Side-chain replacements in an antibody Fv directed at TusA

The target is the sulfurtransferase TusA from Alphaproteobacteria.

Target sequence: MKDSVENYEIILDTSGTECPIPVLKARRLTSTLKDGTIVKIIATDPLAEADFQHYCSQSNYEYLSCHKQNGKIIIRYKFKNI

Starting Fv, numbered sequentially along each chain: VH: QVQLQESGPGLVKPSETLSLTCTVSGFSVSKGEWHWVRQAPGKGLEWLGVIWDGDFTYYNTPFTSRLTISVDTSKNQFSLKLSSVTAADTAVYYCARLTNDYEDHWGQGTLVTVSS VL: EIVLTQSPDFQSVTPKEKVTITCRASQSVGTDLHWYQQKPDQSPKLLIKHASTLQSGIPSRFSGSGSGTDFTLTINSLEAEDAATYYCQQDYNSPFTFGQGTKLEIK

Backbone model:
């Protein structure tokens, strides 16, 4: 736990792309992320929720939430640099 | 520093499986993106697929039923198997490490000929 | 599938001249468009990433521009060593695709 490390939020918009591209874009982002960063995914592929639940499970990231708004799927998870 | 080298048979009979291995040095094959790309003689480049983080695979649409990409971490290698080959699969096959870090690494390429 | 169409297919050029190669995508790829050089019997080499970012070790005479559907690779003063086939490539969406290639030859 790092109380002094802010929970930075990074937004990755994957609108208009389909499985498996949203997750691949998220993985490509990890080289720039600090431990504890909150990643907010914007997606339009209906499979994105399941894909990111699986991705977080396999990567040992903390899955936080998923909600739908204005035809988009908004997913948040916490990146862990391990 | 990172080096990739393709290996495998240069001749494969029609209907059999084309099998190639890419040996990686200077970086762990269990991390990152590992791609296969091919080029038929006198033709352009065709992306085949990727495996990343040792487990996730994505294949170009025409190949989804015939292509398998896998990793052998003990040998630091990743592999391509393409089943039911025809003369149309004759090409130079490249393995490549492509990342968002802007530096790419390619093998030298290996010609595979499909002929009886 | 996103089709990348390059122009021209082939060009014979005099050293020191400016060369322009275009790539048009069938739908927007944002800036996820990359340029490769391939010399005979060699592997492709990345020149430009994300439309305009020149890669380390690539001469400054190479530059790239564009976004969305229209992209350009420019060689400002062609050298003999630049004779090669040039490809654009997108990784915006699956499947990843290459343009058909542009072959440059020296007169």

All structures and binding outcomes described here come from computation, not measurement.

1. Heavy-chain p.Asp53Arg, p.Asp55Thr and p.Phe56Met probably impair binding severely, according to the prediction. In the starting Fv, Asp53 forms a salt bridge with target Arg27, Phe56 rests against target His54 and Gln58, and Asp55 grazes that glutamine. The mutant gives up two negative charges and an aromatic ring in one loop, but it cannot be placed reliably, so the cause is unresolved. The starting Fv remains the working design.

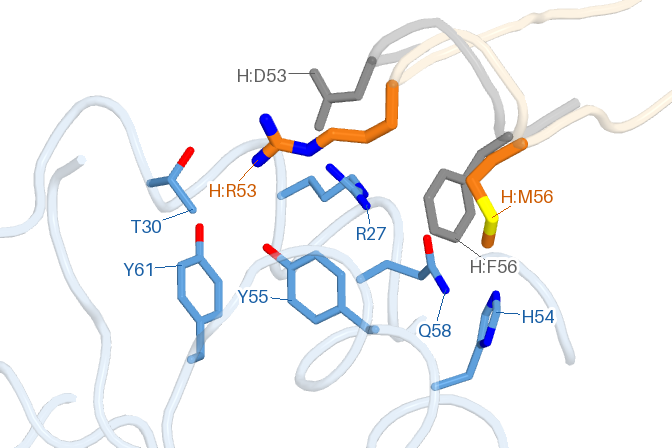
Heavy-chain p.Phe56Met and p.Asp53Arg laid onto the earlier pose near target Arg27, His54 and Gln58, with old side chains gray, new ones orange and target residues blue. Throughout, dashed lines are the polar contacts of just the one model drawn; the text goes by what most predictions agree on, which may be fewer bonds.

2. The mutant with heavy-chain p.Asp53Arg, p.Leu98Val and p.Asn100Asp shows reduced predicted binding and is set aside. It removes the acid paired with target Arg27 and alters Asn100, which lies against target Arg28; Leu98 has no lasting contact. Without a dependable model of the new complex, the loss cannot be traced to one replacement.

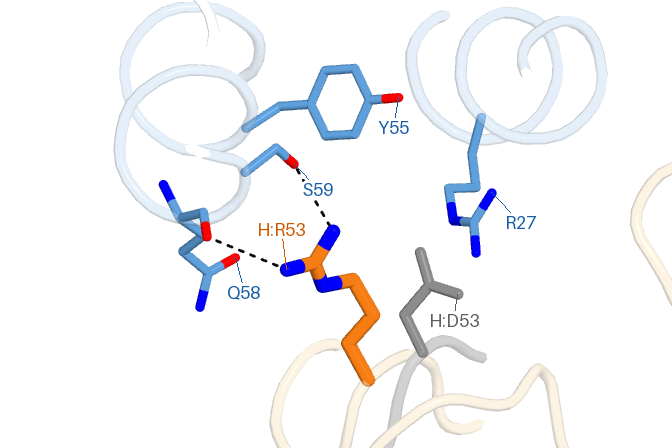
Heavy-chain p.Asp53Arg with target Arg27, Tyr55, Gln58 and Ser59.

3. With heavy-chain p.Asp53Arg, p.Phe56Met and p.Asp104Ile, computed binding strength seems higher than for the working design. Position 53 trades its salt bridge to target Arg27 for a hydrogen bond to the backbone of target Gln58 and contact with target Ser59. Met56 keeps the contact with target His54, and position 104 has no steady partner before or after. Heavy-chain Asn100 gains hydrogen bonds to target Arg27 and Thr30, so the new polar contacts may outweigh the lost ion pair. Mutant 1 shares two of these replacements, which suggests that position 55, position 104 or both make the difference. All three are carried forward.

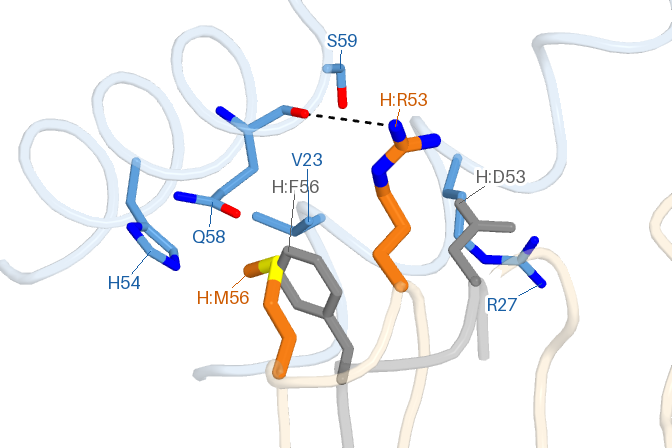
Heavy-chain p.Phe56Met and p.Asp53Arg with target Arg27, His54, Gln58 and Ser59.

4. When it comes to heavy-chain p.Asn100Gly with light-chain p.Tyr92Phe and p.Asn93Asp, predicted binding gets much worse. Glycine has no side chain to take over the hydrogen bonds from Asn100 to target Arg27 and Thr30. Tyr92 and Asn93 both lie against target Thr17, and Asn93 also bonds to the backbone of target Gly16 and Glu18, a role for which aspartate lacks the amide donor. Losing these amides is a plausible cause, though no reliable pose confirms it. The working design stands.

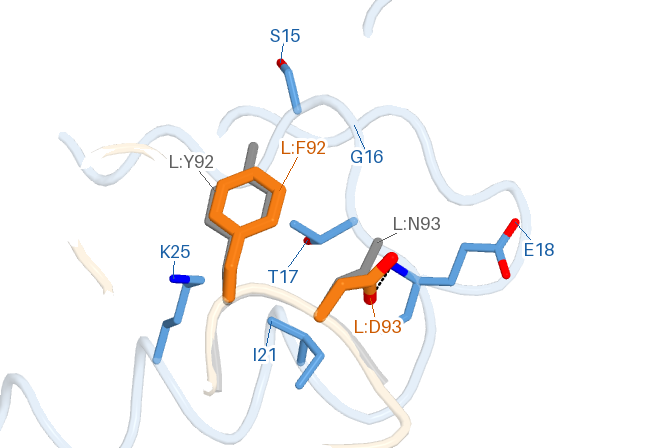
Light-chain p.Asn93Asp and p.Tyr92Phe with target Gly16, Thr17 and Glu18.

5. There is reason to expect that heavy-chain p.Trp52Ile, p.Asp55Val and p.Met56Phe make binding far weaker. Trp52 spans target Val23, Leu24 and Arg27, whereas Asp55 only brushes target Gln58 and Met56 meets target His54. The mutant's placement is uncertain, but isoleucine is unlikely to cover as much of the helix as the broad indole ring does. None of the three is kept.

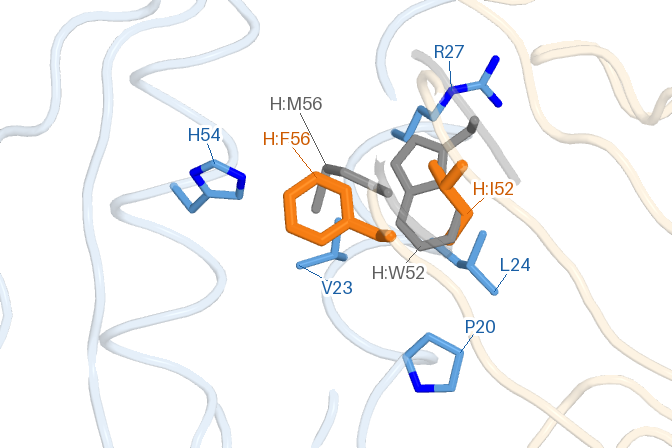
Heavy-chain p.Trp52Ile and p.Met56Phe with target Val23, Leu24, Arg27 and His54.

6. Given heavy-chain p.Arg53Gly and p.Tyr58His with light-chain p.Phe96Asp, the mutant is expected to fall short of the working design in binding. Gly53 loses the hydrogen bond to target Gln58, and His58 retains target Pro20 but not Cys19. Asp96 gives up the phenylalanine's contacts with target Ile21 and Leu24, nonpolar residues that offer a carboxylate little. Heavy-chain Asn100 also stops resting on target Arg28. Any of these losses may contribute, and the mutant is dropped.

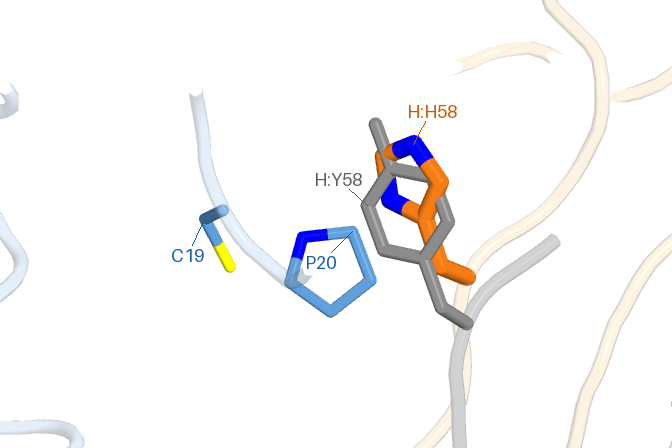
Heavy-chain p.Tyr58His with target Cys19 and Pro20.

7. Heavy-chain p.Arg53Ala and p.Asp55Asn with light-chain p.Asp91Trp are predicted to impair binding. Ala53 no longer reaches target Gln58 and Ser59, while position 55 stays marginal. Trp91 exchanges a salt bridge with target Arg28 for glancing contact, and the bridge between light-chain Asp32 and target Lys25 also disappears. New contacts, including a hydrogen bond from heavy-chain Tyr102 to target Arg28, apparently fail to compensate. The working design is unchanged.

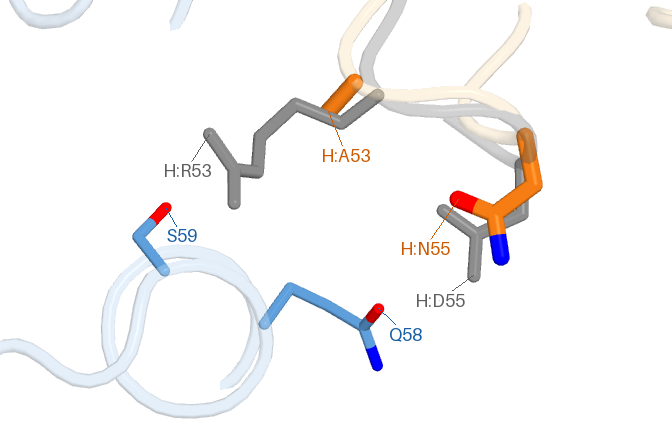
Heavy-chain p.Arg53Ala and p.Asp55Asn with target Gln58 and Ser59.

8. The mutant combining heavy-chain p.Met56Lys and p.Asn100Asp with light-chain p.Phe96Ile shows reduced binding in the model. Lys56 stays against target His54 and adds a salt bridge to target Asp51, while Asp100 turns the hydrogen bond with target Arg27 into another. Ile96, however, loses the ring's hold on target Ile21 and Leu24. Surface ion pairs often barely repay the cost of shedding water, so they may not offset the lost packing. The replacements are not retained.

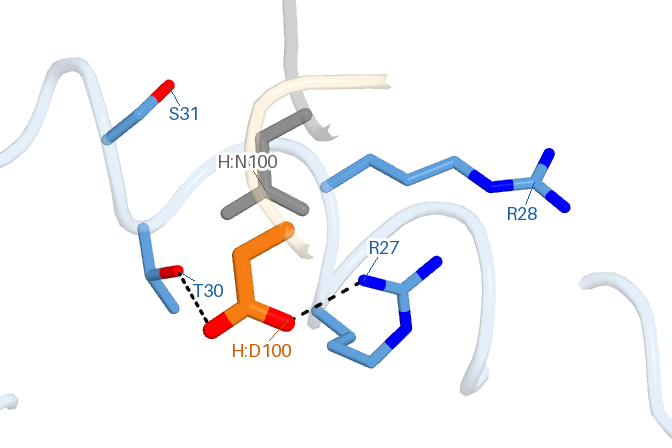
Heavy-chain p.Asn100Asp with target Arg27, Arg28, Thr30 and Ser31.

9. With heavy-chain p.Asp55Tyr, p.Tyr58Thr and p.Tyr102Leu, modelled binding strength seems far lower than for the working design. Locally the changes look reasonable: the previously marginal positions 55 and 102 now meet target His54 and Arg28, respectively, and Thr58 bonds to the backbone of target Cys19, which tyrosine merely rested against. Yet the antibody shifts, separating heavy-chain Trp52 from target Leu24 and breaking the salt bridge between heavy-chain Glu33 and target Arg28. Those central losses may outweigh the gains, and the mutant is discarded.

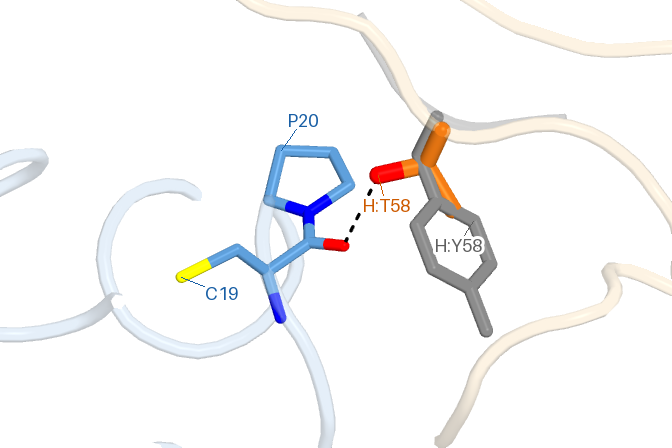
Heavy-chain p.Tyr58Thr with target Cys19 and Pro20, the old binder laid onto the new pose.

10. As for heavy-chain p.Trp52Leu, p.Tyr58Phe and p.Asp101Pro, predicted binding gets worse. Leu52 keeps target Leu24 but loses Val23 and Arg27, and heavy-chain Asn100 loses its hydrogen bond to that arginine. Phe58 preserves the contacts with target Cys19 and Pro20, and position 101 still only skims target Ser31. Reduced coverage at position 52 is a likely cause, although proline could also constrain its loop. The working design stays.

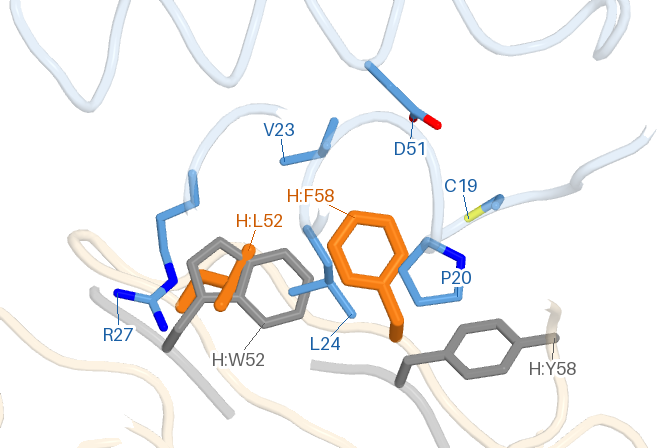
Heavy-chain p.Trp52Leu and p.Tyr58Phe with target Cys19, Pro20, Val23, Leu24 and Arg27.

11. Heavy-chain p.Met56Gln and p.Tyr102Gly with light-chain p.Ser94Trp can be expected to make binding much weaker. Beforehand, Met56 contacts target His54, Tyr102 grazes target Arg28 and Ser94 sits against target Ile21. Glycine may loosen its loop, or tryptophan may be too bulky, but no trustworthy structure is available to decide. All three are left behind.

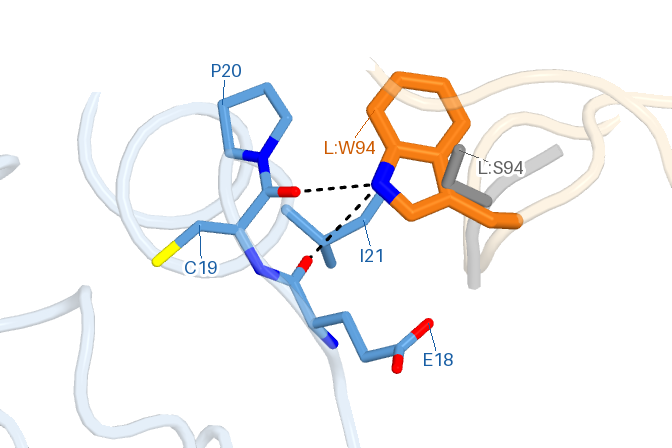
Light-chain p.Ser94Trp with target Glu18, Cys19, Pro20 and Ile21.

12. Given heavy-chain p.Glu33Leu and p.Leu98Phe with light-chain p.Asn93His, binding is expected to fall far short of the working design. Leucine cannot reproduce the salt bridges from Glu33 to target Arg27 and Arg28, and Phe98 adds bulk where Leu98 just reaches those arginines. Histidine may also fit the backbone of target Gly16 and Glu18 less well than Asn93. These remain inferences because the pose is uncertain. The mutant is not adopted.

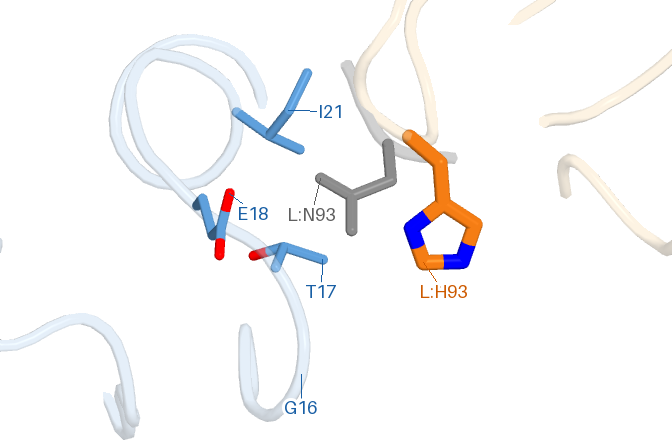
Light-chain p.Asn93His with target Gly16, Thr17 and Glu18.

13. Heavy-chain p.Lys31Trp and p.Tyr102Glu with light-chain p.Asn93Lys probably impair binding greatly, as computed. Lys31 and Tyr102 have only light contact with target Arg27 and Arg28, respectively, so the hydrogen bonds from Asn93 to the target backbone are the clearest thing at stake. Aspartate, histidine and lysine at position 93 all accompany large losses, though never alone, and here again no dependable pose emerges. The working design is retained.

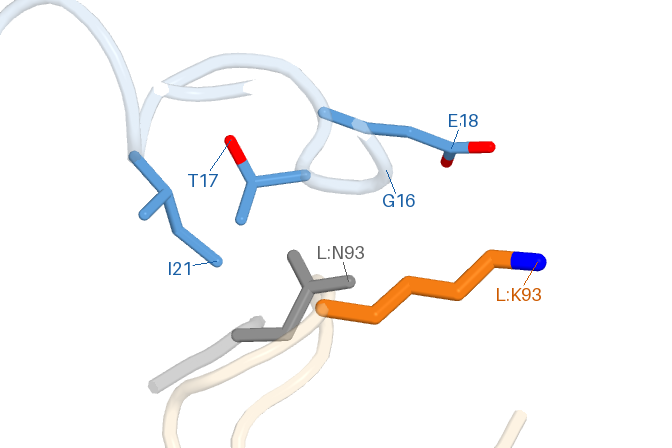
Light-chain p.Asn93Lys with target Gly16, Thr17 and Glu18.

14. With heavy-chain p.Arg53Lys and light-chain p.Tyr92Phe and p.Ser94Phe, predicted binding strength seems far higher than for the working design. Where serine meets only target Ile21, Phe94 covers Pro20, Ile21 and Leu24. Phe92 extends its contact from target Thr17 to Gly16, and Lys53, like the arginine before it, hydrogen-bonds to target Gln58. Heavy-chain Asn100 gains a bond to target Ser31, although heavy-chain contacts with target Cys19, Val23 and His54 lapse. Burial of the nonpolar patch by Phe94 is an attractive explanation, but no mutant isolates it, and tryptophan in mutant 11 cautions that not every ring may serve. This becomes the working design.

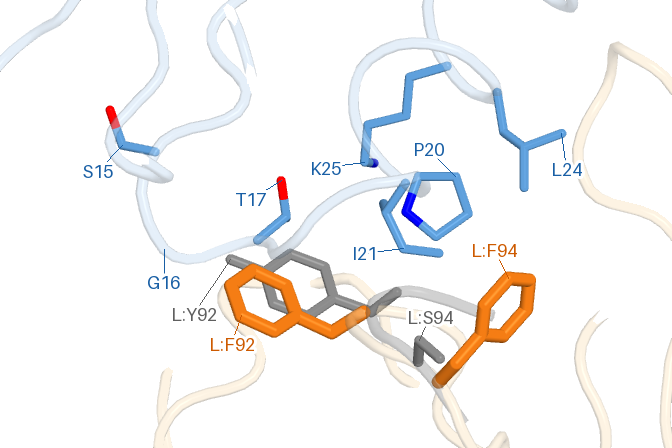
Light-chain p.Tyr92Phe and p.Ser94Phe with target Gly16, Thr17, Pro20, Ile21 and Leu24.

15. When it comes to heavy-chain p.Trp52Val and p.Lys53Arg with light-chain p.Phe92Tyr, modelled binding gets much worse. Of the tryptophan's target partners Pro20, Leu24 and Arg27, valine keeps only Leu24. Arg53 leaves target Gln58 and lies against the like-charged target Arg27, while Tyr92 adds hydrogen bonds to the backbone of target Ser15 and Gly16. Both reversions are tolerated in an earlier working design, so suspicion falls mainly on the missing indole, though they may contribute. The mutant is rejected.

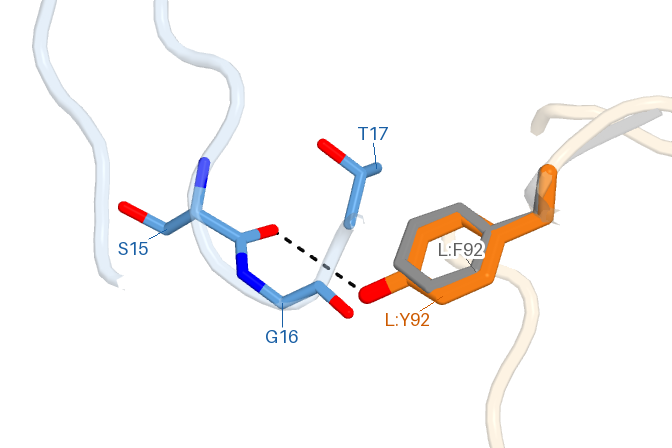
Light-chain p.Phe92Tyr with target Ser15, Gly16 and Thr17.

The best design overall is mutant 14, predicted to bind far better than the starting Fv. It carries heavy-chain p.Asp53Lys, p.Phe56Met and p.Asp104Ile with light-chain p.Tyr92Phe and p.Ser94Phe.

Final sequence: VH: QVQLQESGPGLVKPSETLSLTCTVSGFSVSKGEWHWVRQAPGKGLEWLGVIWKGDMTYYNTPFTSRLTISVDTSKNQFSLKLSSVTAADTAVYYCARLTNDYEIHWGQGTLVTVSS VL: EIVLTQSPDFQSVTPKEKVTITCRASQSVGTDLHWYQQKPDQSPKLLIKHASTLQSGIPSRFSGSGSGTDFTLTINSLEAEDAATYYCQQDFNFPFTFGQGTKLEIK

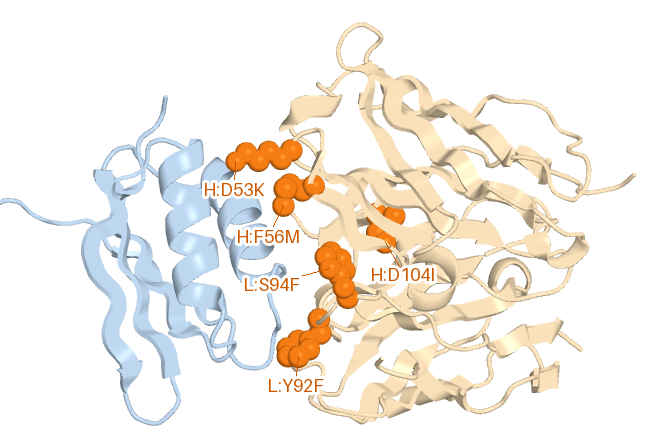
The whole final complex, with the target pale blue, the binder pale orange and side chains that differ from the start as orange spheres.

The predictions favor aromatic cover over target Pro20, Ile21 and Leu24, supplied by heavy-chain Trp52 and light-chain Phe94. Beside this patch they favor acids facing the basic helix: heavy-chain Glu33 for target Arg28 and light-chain Asp32 for target Lys25. The target loop from Gly16 to Glu18 suits a ring at light-chain position 92 and an amide at 93 that bonds to its backbone. On the heavy chain, Asn100 and Tyr102 rest against target Arg28, and a long hydrogen-bond donor at position 53 reaches target Gln58.

They disfavor shrinking heavy-chain Trp52 or light-chain Phe96, replacing light-chain Asn93, removing acids that pair with target Arg28, and gaining peripheral contacts at the expense of central ones. Because every mutant carries three replacements, these preferences are firmer for combinations than for any single residue.